Researcher: The target is the E3 ubiquitin-protein ligase RNF181 from Apocrita: MSDYFTEMGWTPLGDGEAPNHLIQMARFLRDFGMWDLIGQDTELPPPASKNAVANLPEIKIESGEVKQCPVCLKEFETDSKAKSMPCNHVFHQECIVPWLEKTNSCPLCRYELPTDDEDYEMYRKEKKRAIEREKDLESLHNSMFT

The starting design is a 91-residue minibinder: SEVEFMRVPERLMKKVLKRFWRTLNGLYSKEYLEENPIYVFLRKDGIVIVEMDGEEFIFDAREVPEKVKKLVRHLNQNADILGVRIIKLNQ

In silico complex, binder last:
């Protein structure tokens, strides 16, 4: 008896890709149009601040460059404008803005934009202070031996 | 019964996204995922059953083939962080 999936030319047991799992989550949400489900007990970090999203730089995709948006996997059109994250990853506006409106990180590398969530920003600031405290202790130690 | 467009239930999607995120952030261990797998059963007649957390979600890939195909593809591509096991059922 033939298998429905085989007859329809469908192979549901696909080959494994080398996964960047956060970008796969963004693709999942995009494929089903379900951005509004983020934030409902999903425990994601808070959205990027409205100002940070609005001020993302645009870059122009030049003729002869073959690049694709990591979220939708469609190529950028020649001479089109794309949004650039400070980590230098590039996306379509319609792919990255809905994501950043739900959570503040680049889906490729987790680079974080600022948020409007004061508690979360305090957490980020405290991490920076801990790093600076470690550097200051190292600096003091070194100066005592010179 | 009559025509409804078939769609992935929001409850299933919310559970999958939550597990996705929690695993990515180290809140679910590999052992937890191995003990609590998401099963995807593929029947030869085109019925797909997703079992997660003691709940079953049933899809007829013959009615909404592209959405069911996308769902299974996403689950399989992320099987390591979601704890997915895909099983072909013989009839």
């Amino acid at each position: 008896m033939s298998d429905y999936f085989t007859e329809m030319g469908w192979t549901p047991l696909g080959d494994g890709e080398a996964p960047n799992h956060l970008i796969q989550m963004a693709r999942f949400l995009r494929d089903f149009g379900m951005w509004d489900l983020i934030g409902q007990d999903t425990e994601l970090p808070p959205p990027a601040s409205k100002n940070a999203v609005a001020n993302l730089p645009e870059i122009k995709i030049e003729s002869g460059e073959v690049k694709q948006c990591p979220v939708c996997l469609k190529e950028f059109e020649t001479d089109s404008k794309a949004k650039s994250m400070p980590c230098n990853h590039v996306f379509h506006q319609e792919c990255i803005v809905p994501w950043l409106e739900k959570t503040n990180s680049c889906p490729l590398c987790r680079y974080e934009l600022p948020t409007d969530d004061e508690d979360y920003e305090m957490y980020r600031k405290e991490k920076k202070r801990a790093i600076e405290r470690e550097k200051d202790l190292e600096s003091l130690h070194n100066s005592m031996f010179t | 019964s009559e025509v409804e467009f078939m769609r992935v239930p929001e409850r299933l999607m919310k559970k999958v996204l939550k597990r996705f995120w929690r695993t990515l952030n180290g809140l679910y261990s590999k052992e937890y995922l191995e003990e609590n797998p998401i099963y995807v059963f593929l029947r030869k007649d085109g019925i797909v059953i997703v079992e997660m957390d003691g709940e079953e979600f049933i899809f007829d890939a013959r009615e909404v083939p592209e959405k069911v195909k996308k769902l299974v593809r996403h689950l399989n591509q992320n099987a390591d962080i979601l704890g997915v096991r895909i099983i072909k059922l013989n009839q």

Where do they meet?

Modeller: The binder's first and third helices lie against a largely hydrophobic target surface running from His21 to Leu44. Its third helix, strands and loops also meet target Tyr4, Phe5 and Trp10. All structures here are modelled, so every effect on binding is a prediction.

Researcher: Would K44I/A61E make the binder a stronger or weaker candidate?

Modeller: Neither; predicted binding seems equivalent. Both loop positions lose backbone hydrogen bonds to target Tyr4, though Glu61 packs against it in a shifted pose. Those bonds appear dispensable here. The parent, our best design so far, stays.

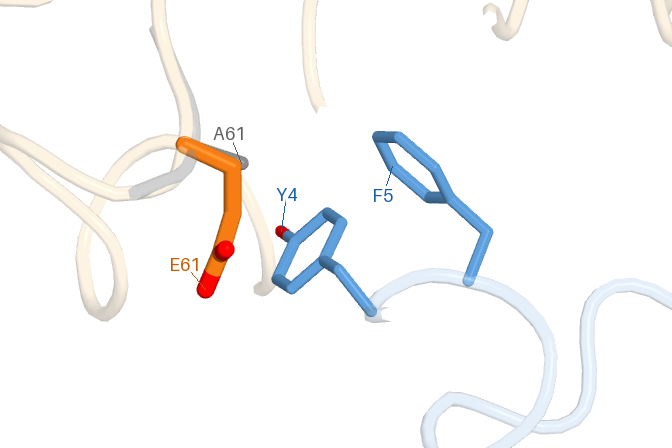
A61E near target Tyr4 and Phe5, with the old side chain gray, the new orange and the target blue. Throughout, dashed lines are the polar contacts of just the one model drawn; the discussion ignores those that don't recur across predictions.

Researcher: L24M/R62M/V72I: good idea or bad?

Modeller: Neither, really; predicted binding holds steady. In the first helix, Met24 adds target Met25 to leucine's contacts, while loop residue 62 lets go of target Tyr4. Ile72, like valine, touches target Trp10. The parent stays.

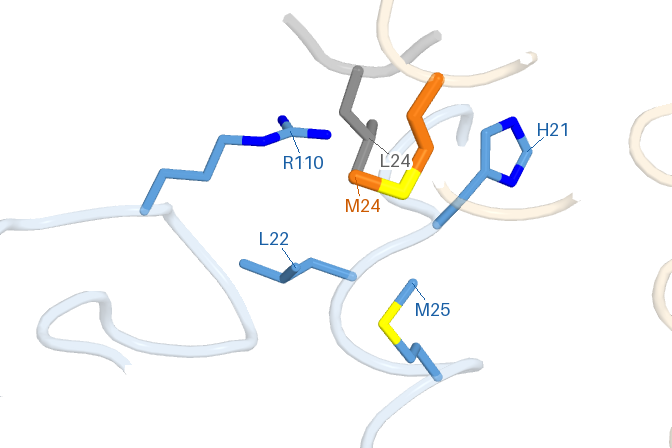
L24M near target His21, Leu22 and Met25.

Researcher: Following L27A/K88L, how does the binder compare with the parent?

Modeller: It is predicted to bind comparably. Neither the loop position nor the strand position has steady target contact before or after, which may explain it. Neither mutation is kept.

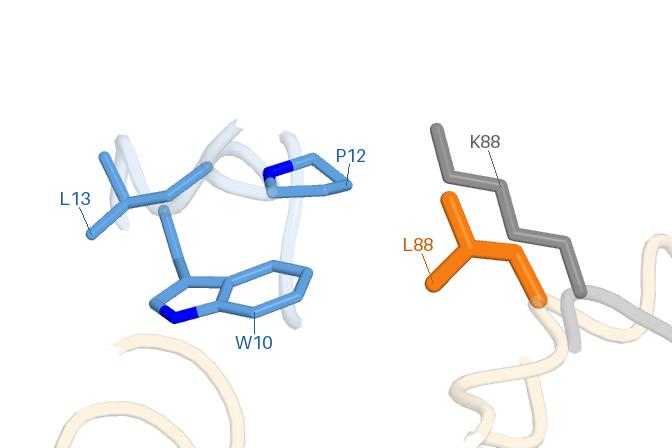
K88L with target Trp10, Pro12 and Leu13.

Researcher: Is F20W/D45F affinity-enhancing, affinity-reducing or neutral?

Modeller: Strongly affinity-reducing, by prediction, so it is discarded. The binder's Phe20, in the first helix, sits against target His21, Gln24 and Met25, whereas loop residue Asp45 only grazes target Tyr4. Tryptophan may be too bulky, but the variant has no reliable placement to inspect.

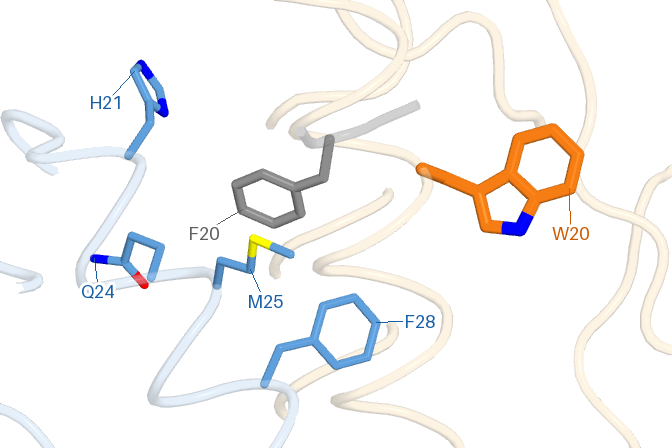
F20W overlaid on the parent's pose, near target His21, Gln24 and Met25.

Researcher: Would ordering K18Y/F20K give me a better binder?

Modeller: No, a far worse one is predicted. The binder's Lys18 hardly reaches the target, while lysine at 20 puts a charge where an aromatic ring packed. That could be costly, though the uncertain pose leaves it an inference. The parent stands.

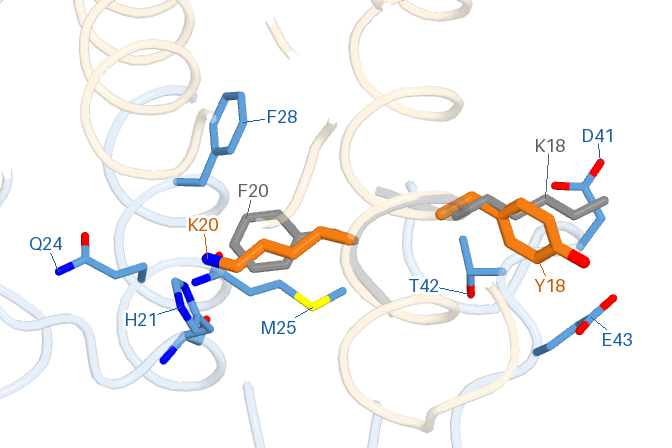
F20K/K18Y overlaid on the parent's pose, near target His21, Met25 and Glu43.

Researcher: Is V68I/L71M/N78D a stronger or weaker candidate?

Modeller: Much weaker, the models suggest, so it is dropped. All three lie in the third helix, where Val68 brushes target Trp10, Leu71 meets target Phe28 and Asn78 hydrogen-bonds to target His21. Aspartate lacks asparagine's hydrogen-bond donor, but without a dependable pose the cause remains open.

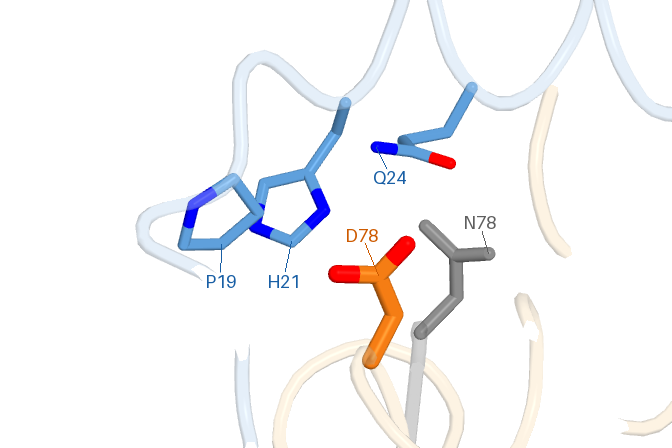
N78D overlaid on the parent's pose, near target His21 and Gln24.

Researcher: Is M13H/K14H/F20Y a good idea?

Modeller: A bad one; predicted binding drops, and the parent stays. In the first helix, Met13 nestles among target Phe28, Phe32, Met34 and Leu37, and Lys14 hydrogen-bonds to target Gln40. Polar histidine may suit that greasy patch poorly, but Phe20 changes too, and the variant's placement is unclear.

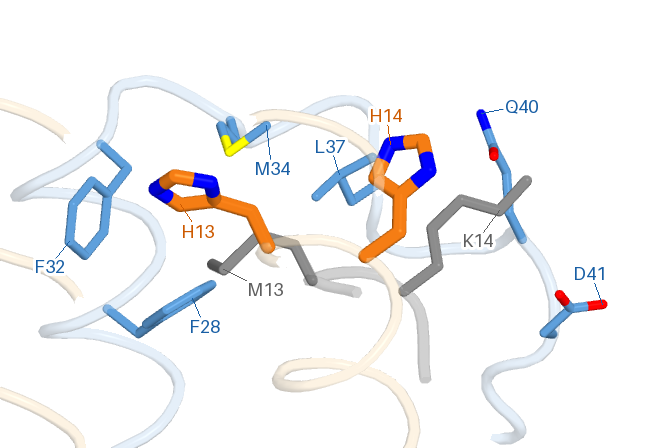
M13H/K14H near target Phe28, Met34, Leu37 and Gln40.

Researcher: How does V8A/E10R compare?

Modeller: It is predicted to bind better and becomes the parent. Early in the first helix, Ala8 gives up valine's contact with target Phe32. Position 10 leaves target Leu37 to pack on target Met34 and form a salt bridge with target Asp36. Reversing the charge beside that acid plausibly helps, though neither mutation is tested alone.

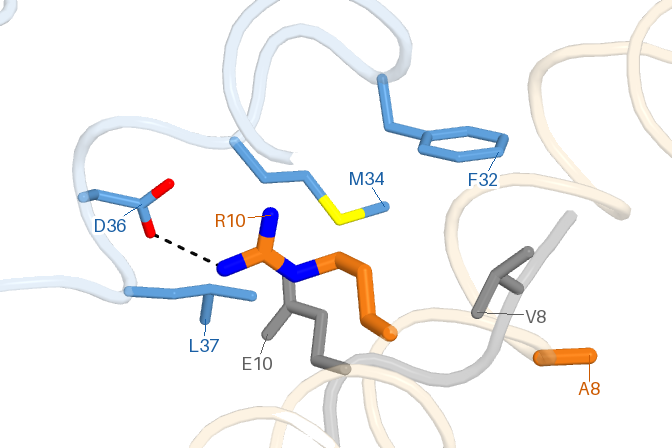
E10R/V8A near target Phe32, Met34, Asp36 and Leu37.

Researcher: How would you classify D45R/P65D/K70L?

Modeller: Affinity-reducing in the models, so it is set aside. Binder positions 45 and 65 lose their faint touch on target Tyr4. In the third helix, Leu70 adds contact with target Phe32 but removes a positive charge beside target Asp31, perhaps a poor exchange.

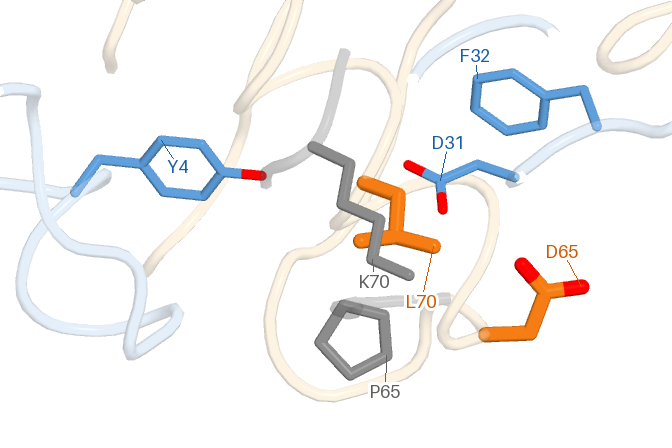
K70L/P65D near target Tyr4, Asp31 and Phe32.

Researcher: Would ordering L17I/H74F get me a better binder?

Modeller: Yes, by prediction, and both mutations carry forward. In the first helix, Ile17 keeps leucine's contacts with target Met25 and Leu37. In the third, Phe74 gives up histidine's hydrogen bond to target Asp31 and lies against target Gln24, Met25 and Phe28. A nonpolar ring may suit that surface better, though binder Asn25 and Asp80 also gain hydrogen bonds.

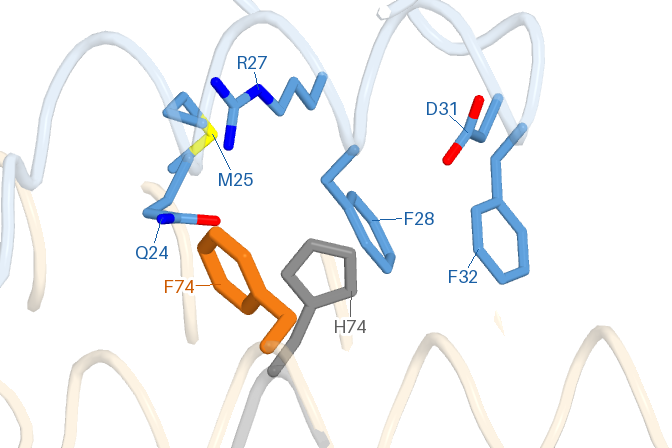
H74F near target Gln24, Met25, Phe28 and Asp31.

Researcher: Stronger or weaker with K14T/K70Q/F74W?

Modeller: Weaker, the prediction says, so the parent stays. Binder position 14 skims target Leu37 either way. Gln70 loses the salt bridge that lysine makes with target Asp31 in this parent. Trp74 gains a hydrogen bond to the backbone of target Gln24 but loses target Met25. Either loss could matter.

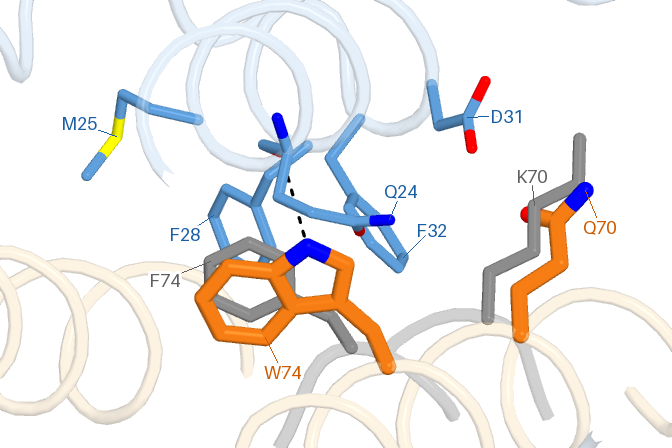
F74W/K70Q near target Gln24, Met25, Phe28 and Asp31.

Researcher: R10K/I17Y/W21G: good idea or bad?

Modeller: Bad; predicted binding falls sharply, and it is discarded. In the first helix, Lys10 lacks the bridge to target Asp36, and Gly21 abandons tryptophan's packing on target Leu22 and Leu44. Glycine also tends to destabilize helices. Tyr17 touches more target residues than isoleucine, apparently without compensating.

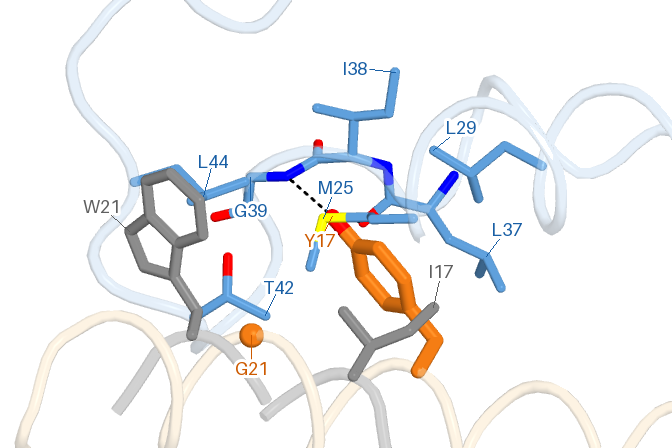
I17Y/W21G near target Met25, Leu37, Ile38 and Leu44.

Researcher: Following W21F/K69R/N76Q, where does the binder stand?

Modeller: It is expected to bind better, and becomes the parent. Phe21 leaves target Leu22 but keeps Leu44 and adds Met25, Ile38, Thr42 and Glu43, suggesting that the smaller ring settles in more fully. In the third helix, Arg69 keeps lysine's contact with target Trp10, and Gln76 trades a hydrogen bond to target Pro12's backbone for packing. The credit cannot be divided.

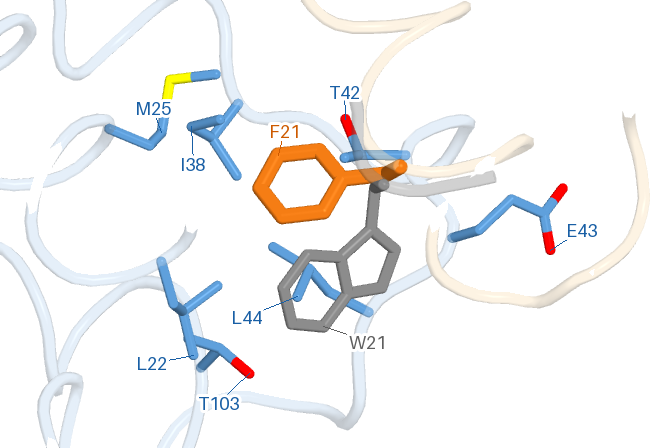
W21F near target Met25, Ile38, Thr42, Glu43 and Leu44.

Researcher: Does I17Y/R69F enhance affinity, reduce it or leave it alone?

Modeller: It greatly reduces predicted affinity and is not kept. Tyr17 meets the same target residues as isoleucine, but binder Arg22 loses its bridge to target Glu43, as in the earlier Tyr17 variant. The ring may crowd the interface. Meanwhile, Phe69 leaves target Trp10 for Tyr4, Phe5 and Met8.

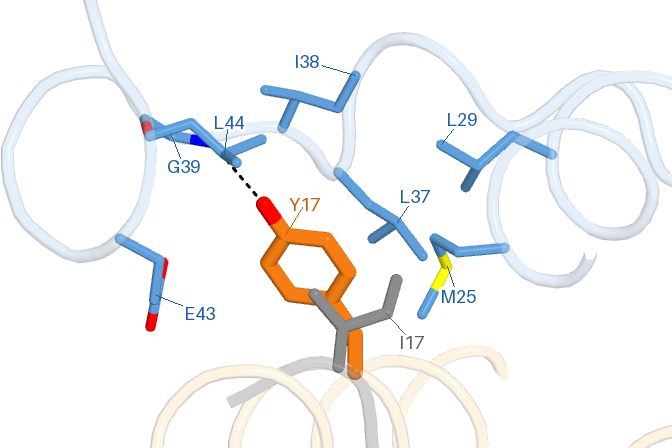
I17Y near target Met25, Leu37 and Ile38.

Researcher: Would I get a better binder by ordering R10F/K18R?

Modeller: No, a worse one is expected, so the parent holds. Binder position 18 has no steady contact either way. Phe10 packs on target Met34 and Leu37 but cannot form the salt bridge with Asp36, the likeliest cost.

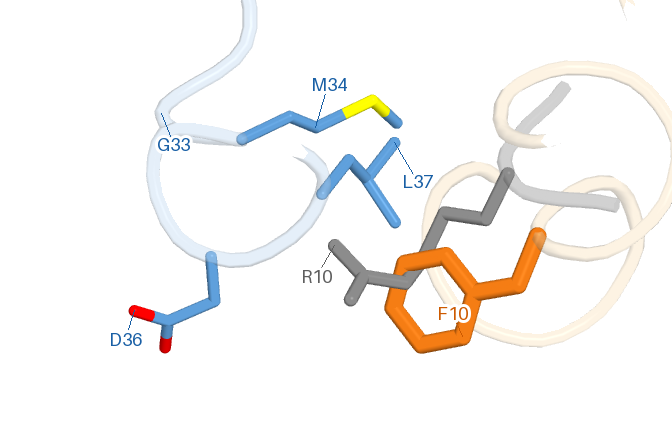
R10F near target Met34, Asp36 and Leu37.

Researcher: Would R10W/M13I/R69W be stronger or weaker?

Modeller: Weaker, as modelled, and it is dropped. The binder's Ile13 and Trp69 both touch more hydrophobic target residues, but its Trp10 forfeits the bridge to target Asp36. Broader contact alone does not seem sufficient.

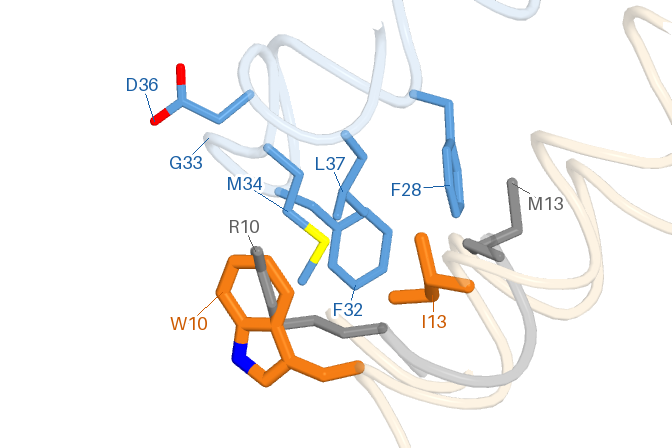
M13I/R10W near target Phe28, Phe32, Asp36 and Leu37.

Researcher: Is F20I/Q76A/R85K a good idea or a bad one?

Modeller: A bad one; predicted binding drops steeply. The parent's Phe20 rests on target His21 and Met25, its Gln76 on target Pro12 and Leu13, and its strand residue Arg85 makes no steady contact. Smaller side chains at 20 and 76 may leave gaps, but no trustworthy pose emerges. The parent stays.

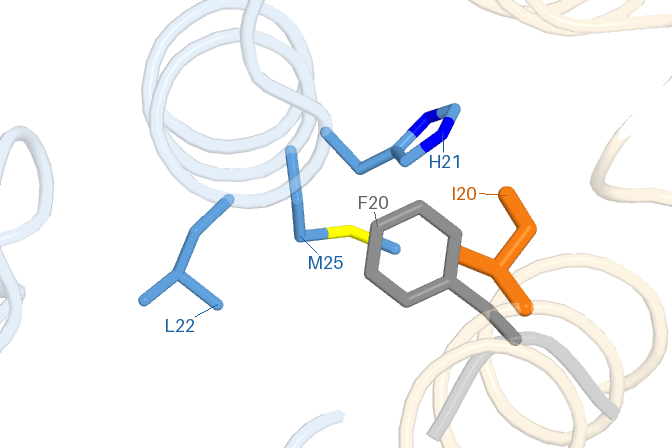
F20I overlaid on the parent's pose, near target His21, Leu22 and Met25.

Researcher: Which design comes out best?

Modeller: The one carrying V8A/E10R/L17I/W21F/K69R/H74F/N76Q. It is predicted to bind far better than the start, with a confidently modelled interface.

Its sequence is: SEVEFMRAPRRLMKKVIKRFFRTLNGLYSKEYLEENPIYVFLRKDGIVIVEMDGEEFIFDAREVPEKVRKLVRFLQQNADILGVRIIKLNQ

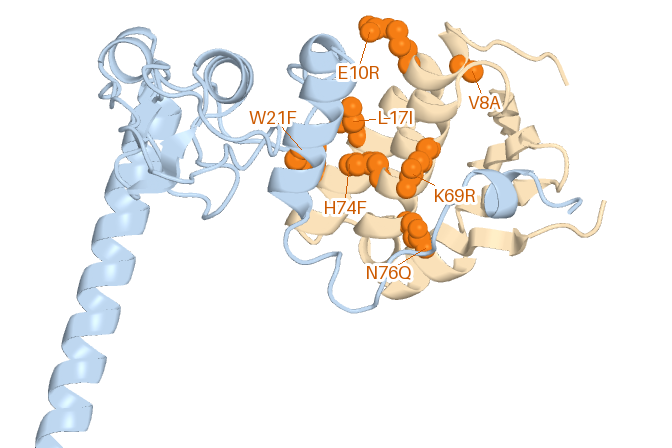
The final complex, with the target pale blue, the binder pale orange and the changed side chains as orange spheres.

Researcher: What does this target want from a binder?

Modeller: The predictions favor well-fitted hydrophobic side chains around target Met25, Phe28, Leu37 and Ile38: binder Met13, Ile17, Phe20, Phe21, Leu71 and Phe74. Around that core, they favor positive charges, with binder Arg10, Arg22 and Lys70 pairing with target Asp36, Glu43 and Asp31. Binder Asn78 and Asp80 hydrogen-bond to target His21, while binder Arg69 and Val72 cover target Trp10.

They argue against replacing Phe20, since every variant doing so loses both predicted affinity and a clear pose. They also disfavor tyrosine at 17, glycine at 21, aromatics at 10 or 69, and removing the charge at 70. Because every round changes several residues, these preferences remain inferences from combinations.